Client: My target is a MazG-type NTP pyrophosphohydrolase sequence from Enhygromyxa salina: MKEAMNMEEQHKLTELELNSIAYHDGLDRGKLEGKLEGKLEGLAEILFTILELRELPIDAATEARIRACNNPDLLKRWAARATQASETASIFD

My starting binder is this nanobody: DVQLQASGGGSVQAGGSLRLSCVASQNLDSINFMGWYRQVPGSQRERVALIGRRVTFLAGSVEGRFTISRDNAKNSIYLQMNNLKPEDSAVYYCRAMKNGPYWGQGTQVTVSS

Computed backbone of the complex, before any changes:
Amino acid sequence: MKEAMNMEEQHKLTELELNSIAYHDGLDRGKLEGKLEGKLEGLAEILFTILELRELPIDAATEARIRACNNPDLLKRWAARATQASETASIFD
Amino acid sequence: DVQLQASGGGSVQAGGSLRLSCVASQNLDSINFMGWYRQVPGSQRERVALIGRRVTFLAGSVEGRFTISRDNAKNSIYLQMNNLKPEDSAVYYCRAMKNGPYWGQGTQVTVSS
Repeated sequence: MKEAMNMEEQHKLTELELNSIAYHDGLDRGKLEGKLEGKLEGLAEILFTILELRELPIDAATEARIRACNNPDLLKRWAARATQASETASIFD
Repeated sequence: DVQLQASGGGSVQAGGSLRLSCVASQNLDSINFMGWYRQVPGSQRERVALIGRRVTFLAGSVEGRFTISRDNAKNSIYLQMNNLKPEDSAVYYCRAMKNGPYWGQGTQVTVSS
């Protein structure tokens, strides 16, 4: 005679299901953020590599600005400019 | 300021070897990159090698014959020059980049045929 759940038990199961959905959304969001963070780090390292090859100075402020950037397209633009820049600061224009 | 002291130049026969050394007055961790340039009279300085935190570069004319390396404990970089040719004869300059370029005094390399 325990085959039917009462309304309170069904309510709790619905909450557990919603909590499980929120947990998996949080896990998926965490994976996406990790992939973005890795992409940003890789792009920043490529930019630093180009600046070294072009023999352009990299002071602490420049390094901090590049590492703080959260926009992959902006890092790619700076990298493209670094291939031809005469001065490090001009990559950010 | 970064002061650079280059040494190890000299005269050798073609096919011989030399090792250039450059000692920096500061920890190499505080320097963006260092390298070697060379110049013959009447010509512009040309980049021979570069070593930074991320890259090692060798000019095509010396690739396979020269090696650049670094020893952080001695604040030094080295240019190992093997199978030297008369075309390698030049004054060799060490360079460092830290917020601006710094140059060492040149060291003469002379390769006789």

What is the site like?

Consultant: It mixes acidic and hydrophobic side chains, mainly along the target's Glu45–Leu53 helical stretch and the following loop, where binder Tyr37, Arg47 and Arg95 surround target Glu55. Numbering is sequential along each chain, not an antibody scheme. All structures and outcomes here are computed predictions, unverified by measurement.

Client: Binder Leu50 grazes target Glu52, Leu53 and Glu55, and binder Arg53's backbone hydrogen-bonds to that Glu52. Briefly, how does Leu50Ile with Arg53Gln change binding?

Consultant: It erodes predicted binding, and no reliable pose emerges. Losing a positive charge beside an acidic surface may contribute.

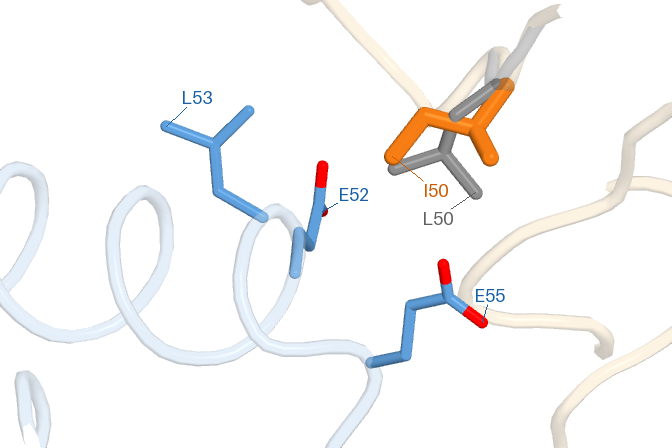
Leu50Ile overlaid on the reference pose near target Glu52, Leu53 and Glu55, with the old side chain gray, the new orange and the target blue. Throughout, dashed lines are the polar contacts of just the one model drawn; the discussion ignores those that don't recur across predictions.

Client: Arg54 salt-bridges target Glu45 and Glu52, Arg95 pairs with target Glu55, and Gly52 skims target Glu52. Is binding enhanced by Leu50Tyr, Gly52Leu, Arg54Glu and Arg95Pro?

Consultant: No, predicted binding is greatly diminished. The pose is uncertain, plausibly because the salt bridges go and an acid now faces acids.

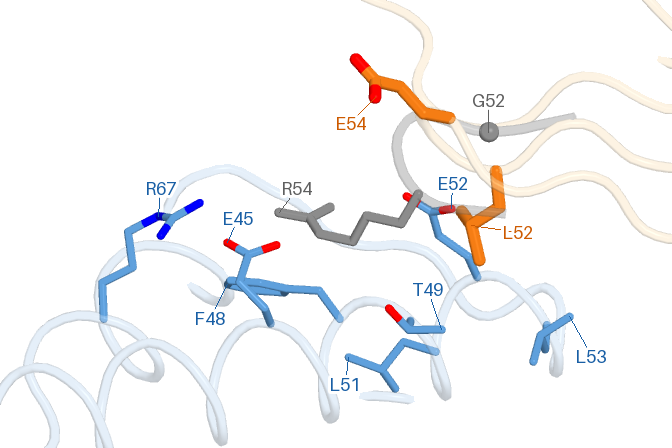
Arg54Glu and Gly52Leu overlaid on the reference pose near target Glu45, Phe48 and Glu52.

Client: Phe33 rests against target Glu52, Glu55 and Leu56, while Pro101 makes no lasting contact. Tell me whether Phe33Thr with Pro101Ala affects binding.

Consultant: It seems to: modelled binding improves, making this variant the reference for further edits. The binder shifts, Thr33 touches only target Glu52, and Met97 gains contact with target Glu55. Removing the bulky ring may let it settle better.

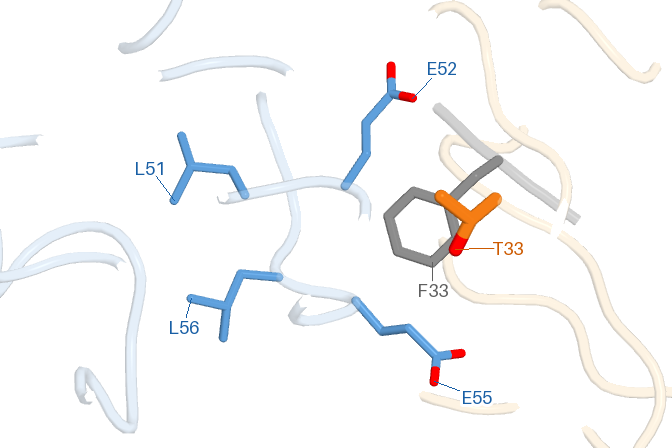
Phe33Thr beside target Glu52, Glu55 and Leu56.

Client: Leu50 now leans on target Glu55, Arg95's salt-bridge partner. What would you expect from Leu50Phe with Arg95Phe?

Consultant: Much weaker predicted binding, with no dependable pose. A phenyl ring cannot pair with a carboxylate, which may explain it.

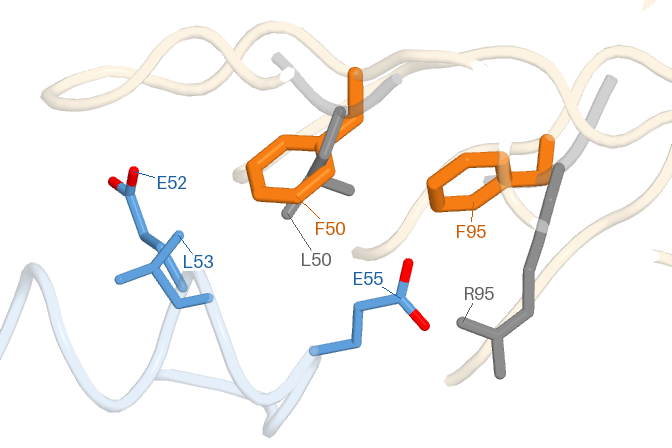
Leu50Phe and Arg95Phe beside target Glu52, Leu53 and Glu55.

Client: Asn32 brushes target Pro57 and Ile58, and Gly52 brushes target Glu52. How does Asn32Asp with Gly52Glu change binding?

Consultant: It sharply erodes computed binding, leaving the pose unresolved. The acidic site probably repels the added acids.

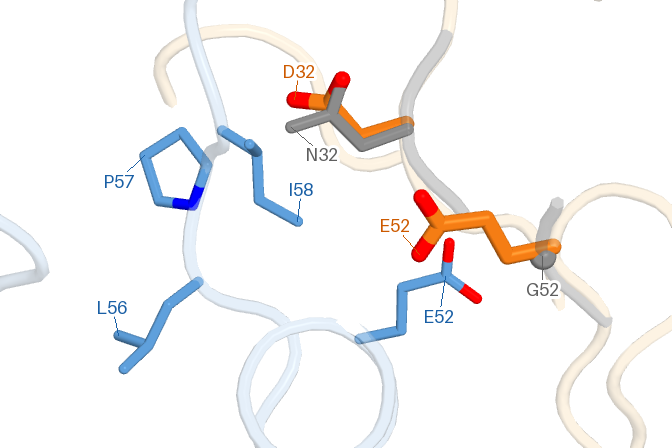
Asn32Asp and Gly52Glu overlaid on the reference pose near target Glu52, Pro57 and Ile58.

Client: Besides its salt bridges, Arg54 touches target Phe48 and lies near target Arg67. Val55 sits against target Thr49 and Leu53. Does Arg54Tyr with Val55Thr enhance binding?

Consultant: Yes, predicted binding is enhanced, and this becomes the reference. Tyr54 lies against target Glu45, Phe48 and Glu52 and hydrogen-bonds to target Arg67. Thr55 keeps valine's contacts and adds a hydrogen bond to target Glu52, while Arg53 gains a salt bridge to target Glu63, though it also nears target Arg67. The new bonds may outweigh the lost salt bridges.

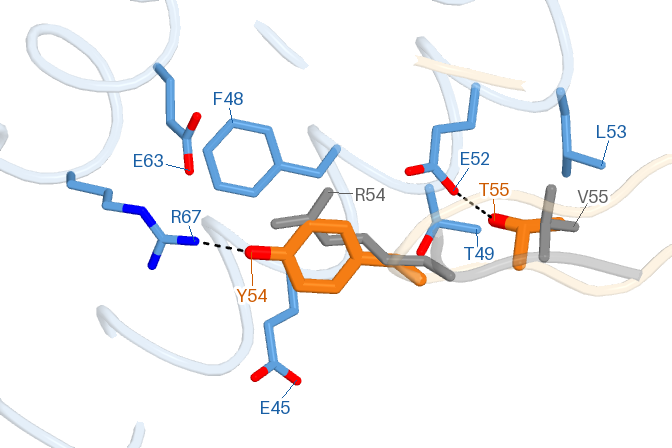
Arg54Tyr and Val55Thr beside target Phe48, Thr49, Glu52 and Arg67.

Client: Leu28 has no stable contact, Phe57 touches target Leu53, and Lys98 grazes target Pro57. Do Leu28Ile, Phe57Tyr and Lys98Val, plus Tyr54Trp at that new tyrosine, affect binding?

Consultant: They seem to: modelled binding improves, so all four enter the reference. Trp54 covers target Phe48, Glu52, Ile58 and Glu63, giving up the hydrogen bond to target Arg67. The other edited positions contact the target as before. The broader ring is a plausible cause, though it is not isolated.

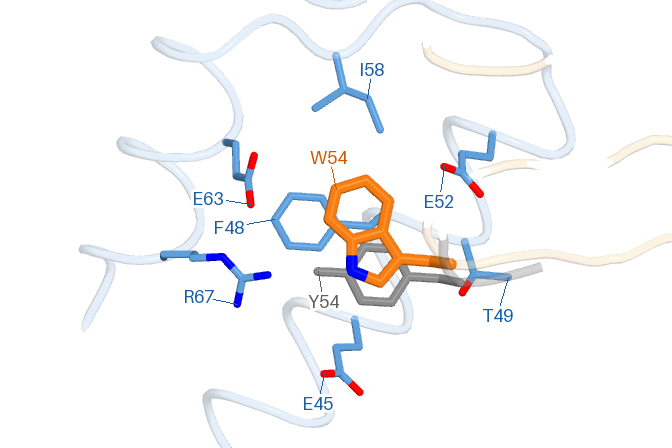
Tyr54Trp beside target Phe48, Glu52, Ile58 and Glu63.

Client: Arg53, Trp54 and Thr55 all hydrogen-bond to target Glu52, and Val98 skims target Pro57. What should Arg53Ser, Trp54Leu, Thr55Asn and Val98Ile do?

Consultant: I would expect far weaker binding. No convincing pose remains, perhaps because a salt bridge and the large ring disappear together.

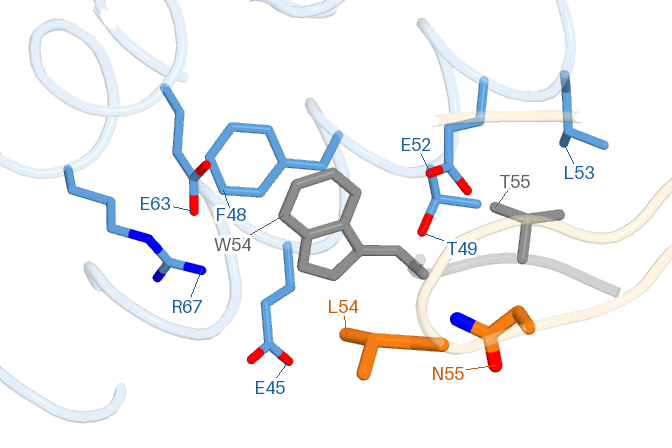
Trp54Leu and Thr55Asn overlaid on the reference pose near target Phe48, Thr49 and Glu52.

Client: Leu50 and Arg95 contact target Glu55, while Gly52 and Trp54 adjoin target Glu52. How do Leu50Phe, Gly52Leu, Trp54Phe and Arg95Pro change binding?

Consultant: They severely erode predicted binding, with no clear pose. Proline removes a salt bridge and may distort the backbone, and leucine may not fit glycine's space.

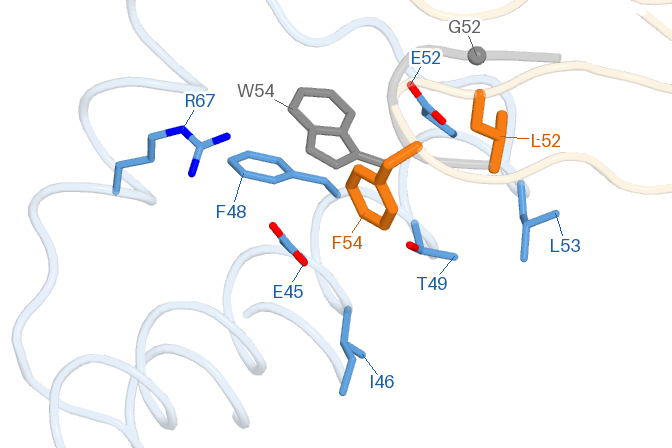
Trp54Phe and Gly52Leu overlaid on the reference pose near target Phe48 and Glu52.

Client: Tyr57 rests on target Leu53, and Gly100 has no consistent partner. Is binding enhanced by Tyr57Phe with Gly100Thr?

Consultant: No, it is predicted to be essentially unaltered, so the reference stays. Phe57 keeps the same contact, suggesting the hydroxyl is dispensable.

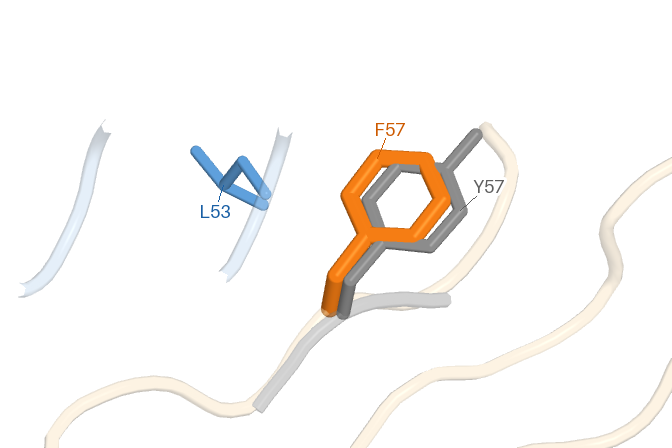
Tyr57Phe beside target Leu53.

Client: Asn32 hydrogen-bonds to target Ile58's backbone, Leu50 and Tyr57 touch target Leu53, and Gly52 grazes target Glu52. Do Asn32Ser, Leu50Gln, Gly52Tyr and Tyr57Val affect binding?

Consultant: They seem to: computed binding weakens greatly, without a trustworthy pose. Crowding at binder position 52 and poorer hydrophobic cover could both contribute.

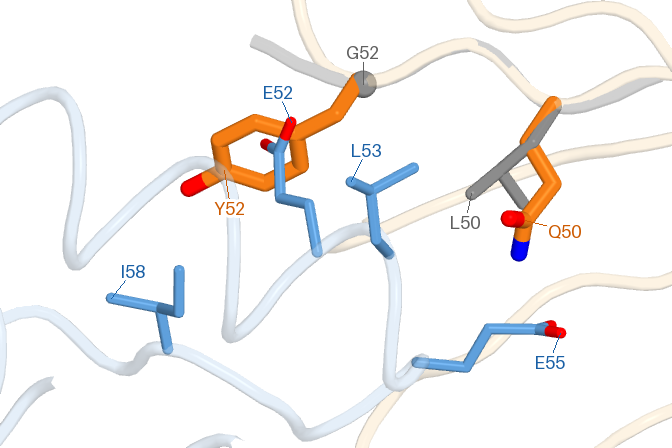
Leu50Gln and Gly52Tyr overlaid on the reference pose near target Glu52, Leu53 and Glu55.

Client: Thr56 makes no lasting contact, unlike Tyr57 on target Leu53. What would you expect Thr56Ile with Tyr57Phe to do?

Consultant: Probably nothing to predicted binding, and the reference stands. The ring still meets target Leu53, and Ile56 finds no partner.

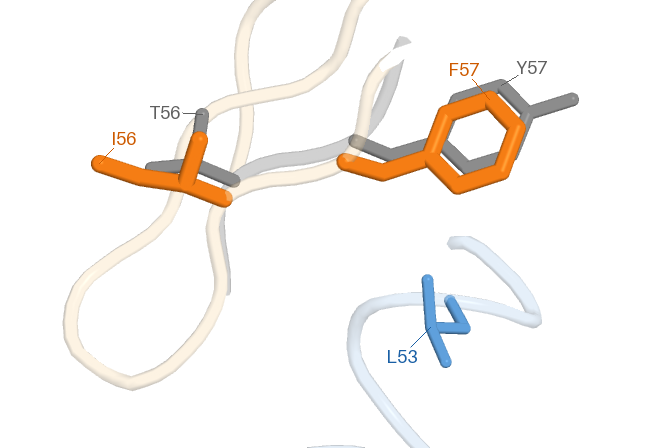
Tyr57Phe and Thr56Ile with target Leu53.

Client: Asn32, Leu50, Arg53 and Thr55 engage target Ile58, Leu53, Glu63 and Glu52, respectively. How do Asn32Asp, Leu50Ala, Arg53Lys and Thr55Asn change binding?

Consultant: They strongly erode modelled binding. The pose is uncertain, but alanine may leave a gap and aspartate may be repelled.

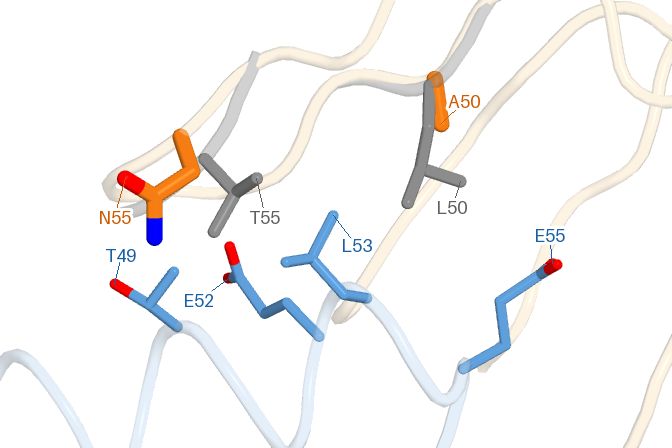
Thr55Asn and Leu50Ala overlaid on the reference pose near target Thr49, Glu52 and Leu53.

Client: Arg53 pairs with target Glu63, and Trp54 reaches target Ile58 and Glu63. Does Arg53His with Trp54Phe enhance binding?

Consultant: No, predicted binding is diminished. Those contacts vanish, as does Thr55's side-chain bond to target Glu52. The backbone bonds persist, so the shorter side chains probably lack the reach.

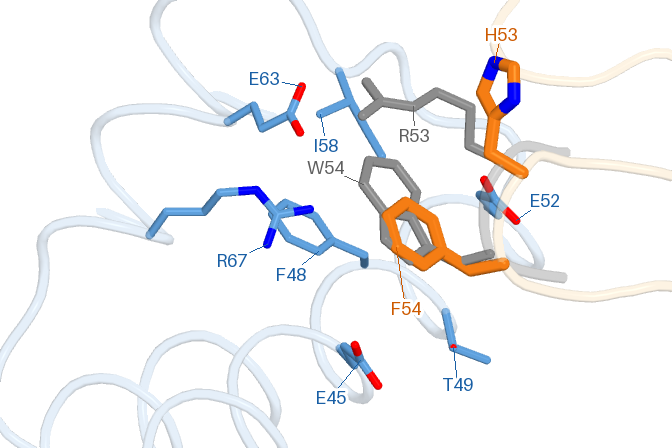
Trp54Phe and Arg53His with target Phe48, Glu52, Ile58 and Glu63.

Client: Asn32 holds target Pro57 and Ile58, and Leu50 meets target Leu53 and Glu55. Tell me whether Asn32Ile with Leu50Phe affects binding.

Consultant: It seems to: computed binding weakens. Ile32 lets go of the loop, Phe50 trades target Glu55 for Glu52, and Thr33 and Thr55 each lose an interaction with target Glu52. Isoleucine cannot replace the amide's hydrogen bond, and the ring may displace its neighbours.

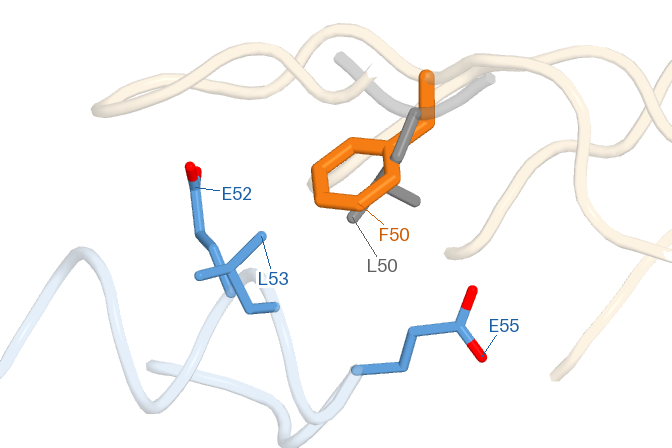
Leu50Phe beside target Glu52, Leu53 and Glu55.

Client: Thr33, Gly52 and Thr55 border target Glu52, and Tyr57 touches target Leu53. What should Thr33Val, Gly52Asp, Thr55Lys and Tyr57Phe do?

Consultant: Probably weaken predicted binding greatly, with no settled pose. Since Phe57 is tolerated elsewhere, I suspect the acid beside target Glu52 or the long lysine.

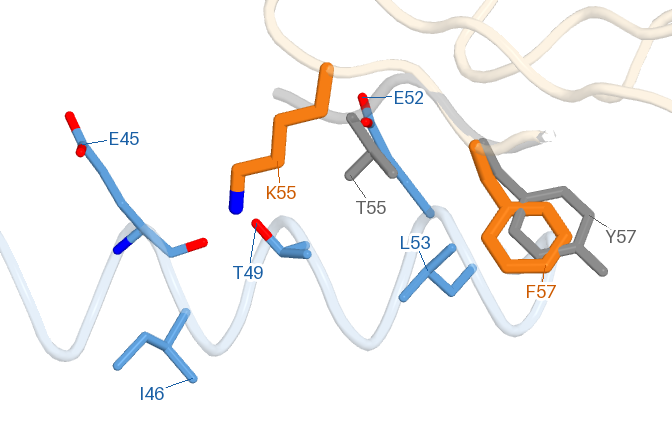
Thr55Lys and Tyr57Phe overlaid on the reference pose near target Thr49, Glu52 and Leu53.

Client: Leu50 and Met97 lie against target Glu55, while Arg53 and Thr55 bond to target Glu52. How do Leu50Tyr, Arg53Lys, Thr55Val and Met97His change binding?

Consultant: They badly erode modelled binding, and no reliable pose appears. Valine lacks threonine's hydroxyl, but the starting design accommodates it, so the other edits probably contribute.

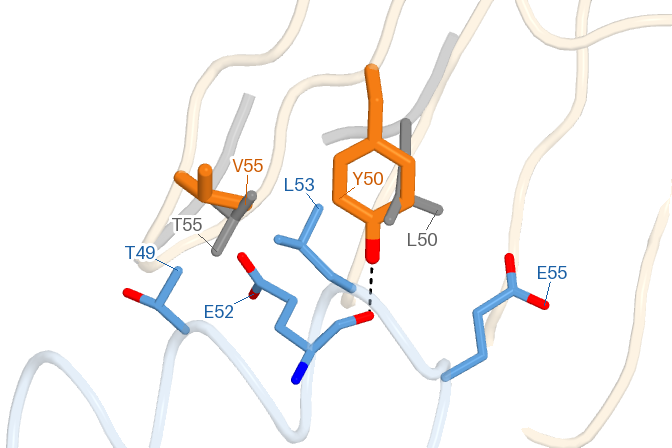
Thr55Val and Leu50Tyr beside target Thr49, Glu52, Leu53 and Glu55.

Client: Asn32 bonds to target Ile58, Arg53 pairs with target Glu63, and Leu50 and Thr55 touch target Leu53. Is binding enhanced by Asn32Tyr, Leu50Tyr, Arg53Lys and Thr55Ser?

Consultant: No, predicted binding is greatly diminished. Tyr32 bonds to target Glu63 instead, Tyr50 bonds to target Leu53's backbone, and Lys53 keeps the salt bridge. Ser55 loses target Leu53, but the contacts don't explain so large a drop.

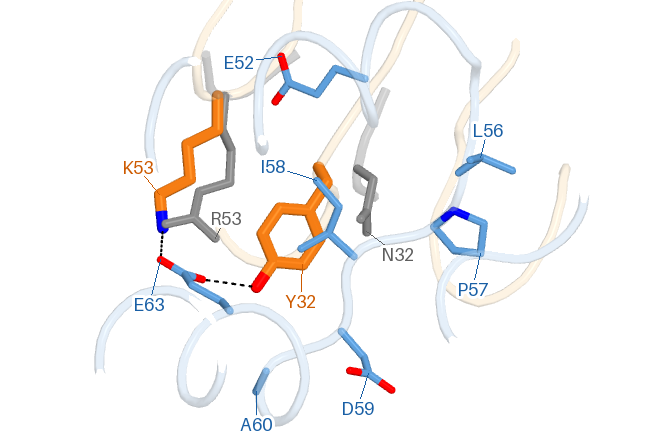
Asn32Tyr and Arg53Lys beside target Glu52, Ile58, Asp59 and Glu63.

Client: Which design is best overall?

Consultant: The reference carrying Leu28Ile, Phe33Thr, Arg54Trp, Val55Thr, Phe57Tyr, Lys98Val and Pro101Ala. It is predicted to bind far better than the start, with moderate confidence in its interface. Its sequence is: DVQLQASGGGSVQAGGSLRLSCVASQNIDSINTMGWYRQVPGSQRERVALIGRWTTYLAGSVEGRFTISRDNAKNSIYLQMNNLKPEDSAVYYCRAMVNGAYWGQGTQVTVSS

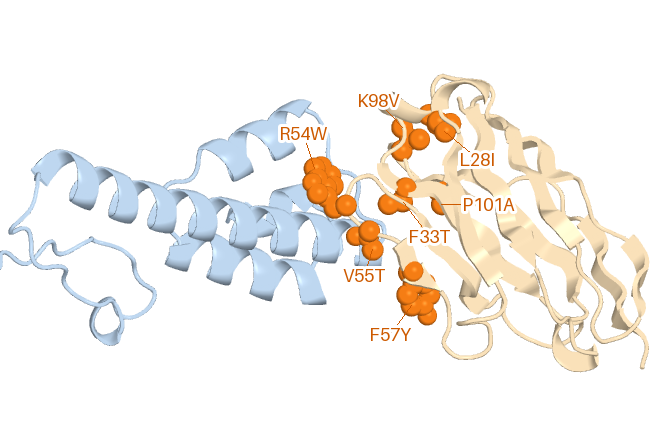
The final complex, with the target pale blue, the binder pale orange and side chains that differ from the start as orange spheres.

Client: What does this target want from a binder?

Consultant: The predictions favor a CDR2 built around target Glu52: arginine at binder position 53 to reach target Glu63, a broad aromatic at 54 over target Phe48, and threonine at 55 for both packing and hydrogen bonding. Binder Leu50 and either tyrosine or phenylalanine at 57 cover target Leu53. Binder Tyr37, Arg47, Arg95 and Met97 hold target Glu55, while Asn32, next to a small Thr33, bonds to the target's loop backbone.

They disfavor adding acids at the interface, enlarging Gly52, shrinking Trp54, and replacing Asn32, Leu50, Arg53 or Arg95. Those edits all come in combinations, so the blame on any one position remains an inference.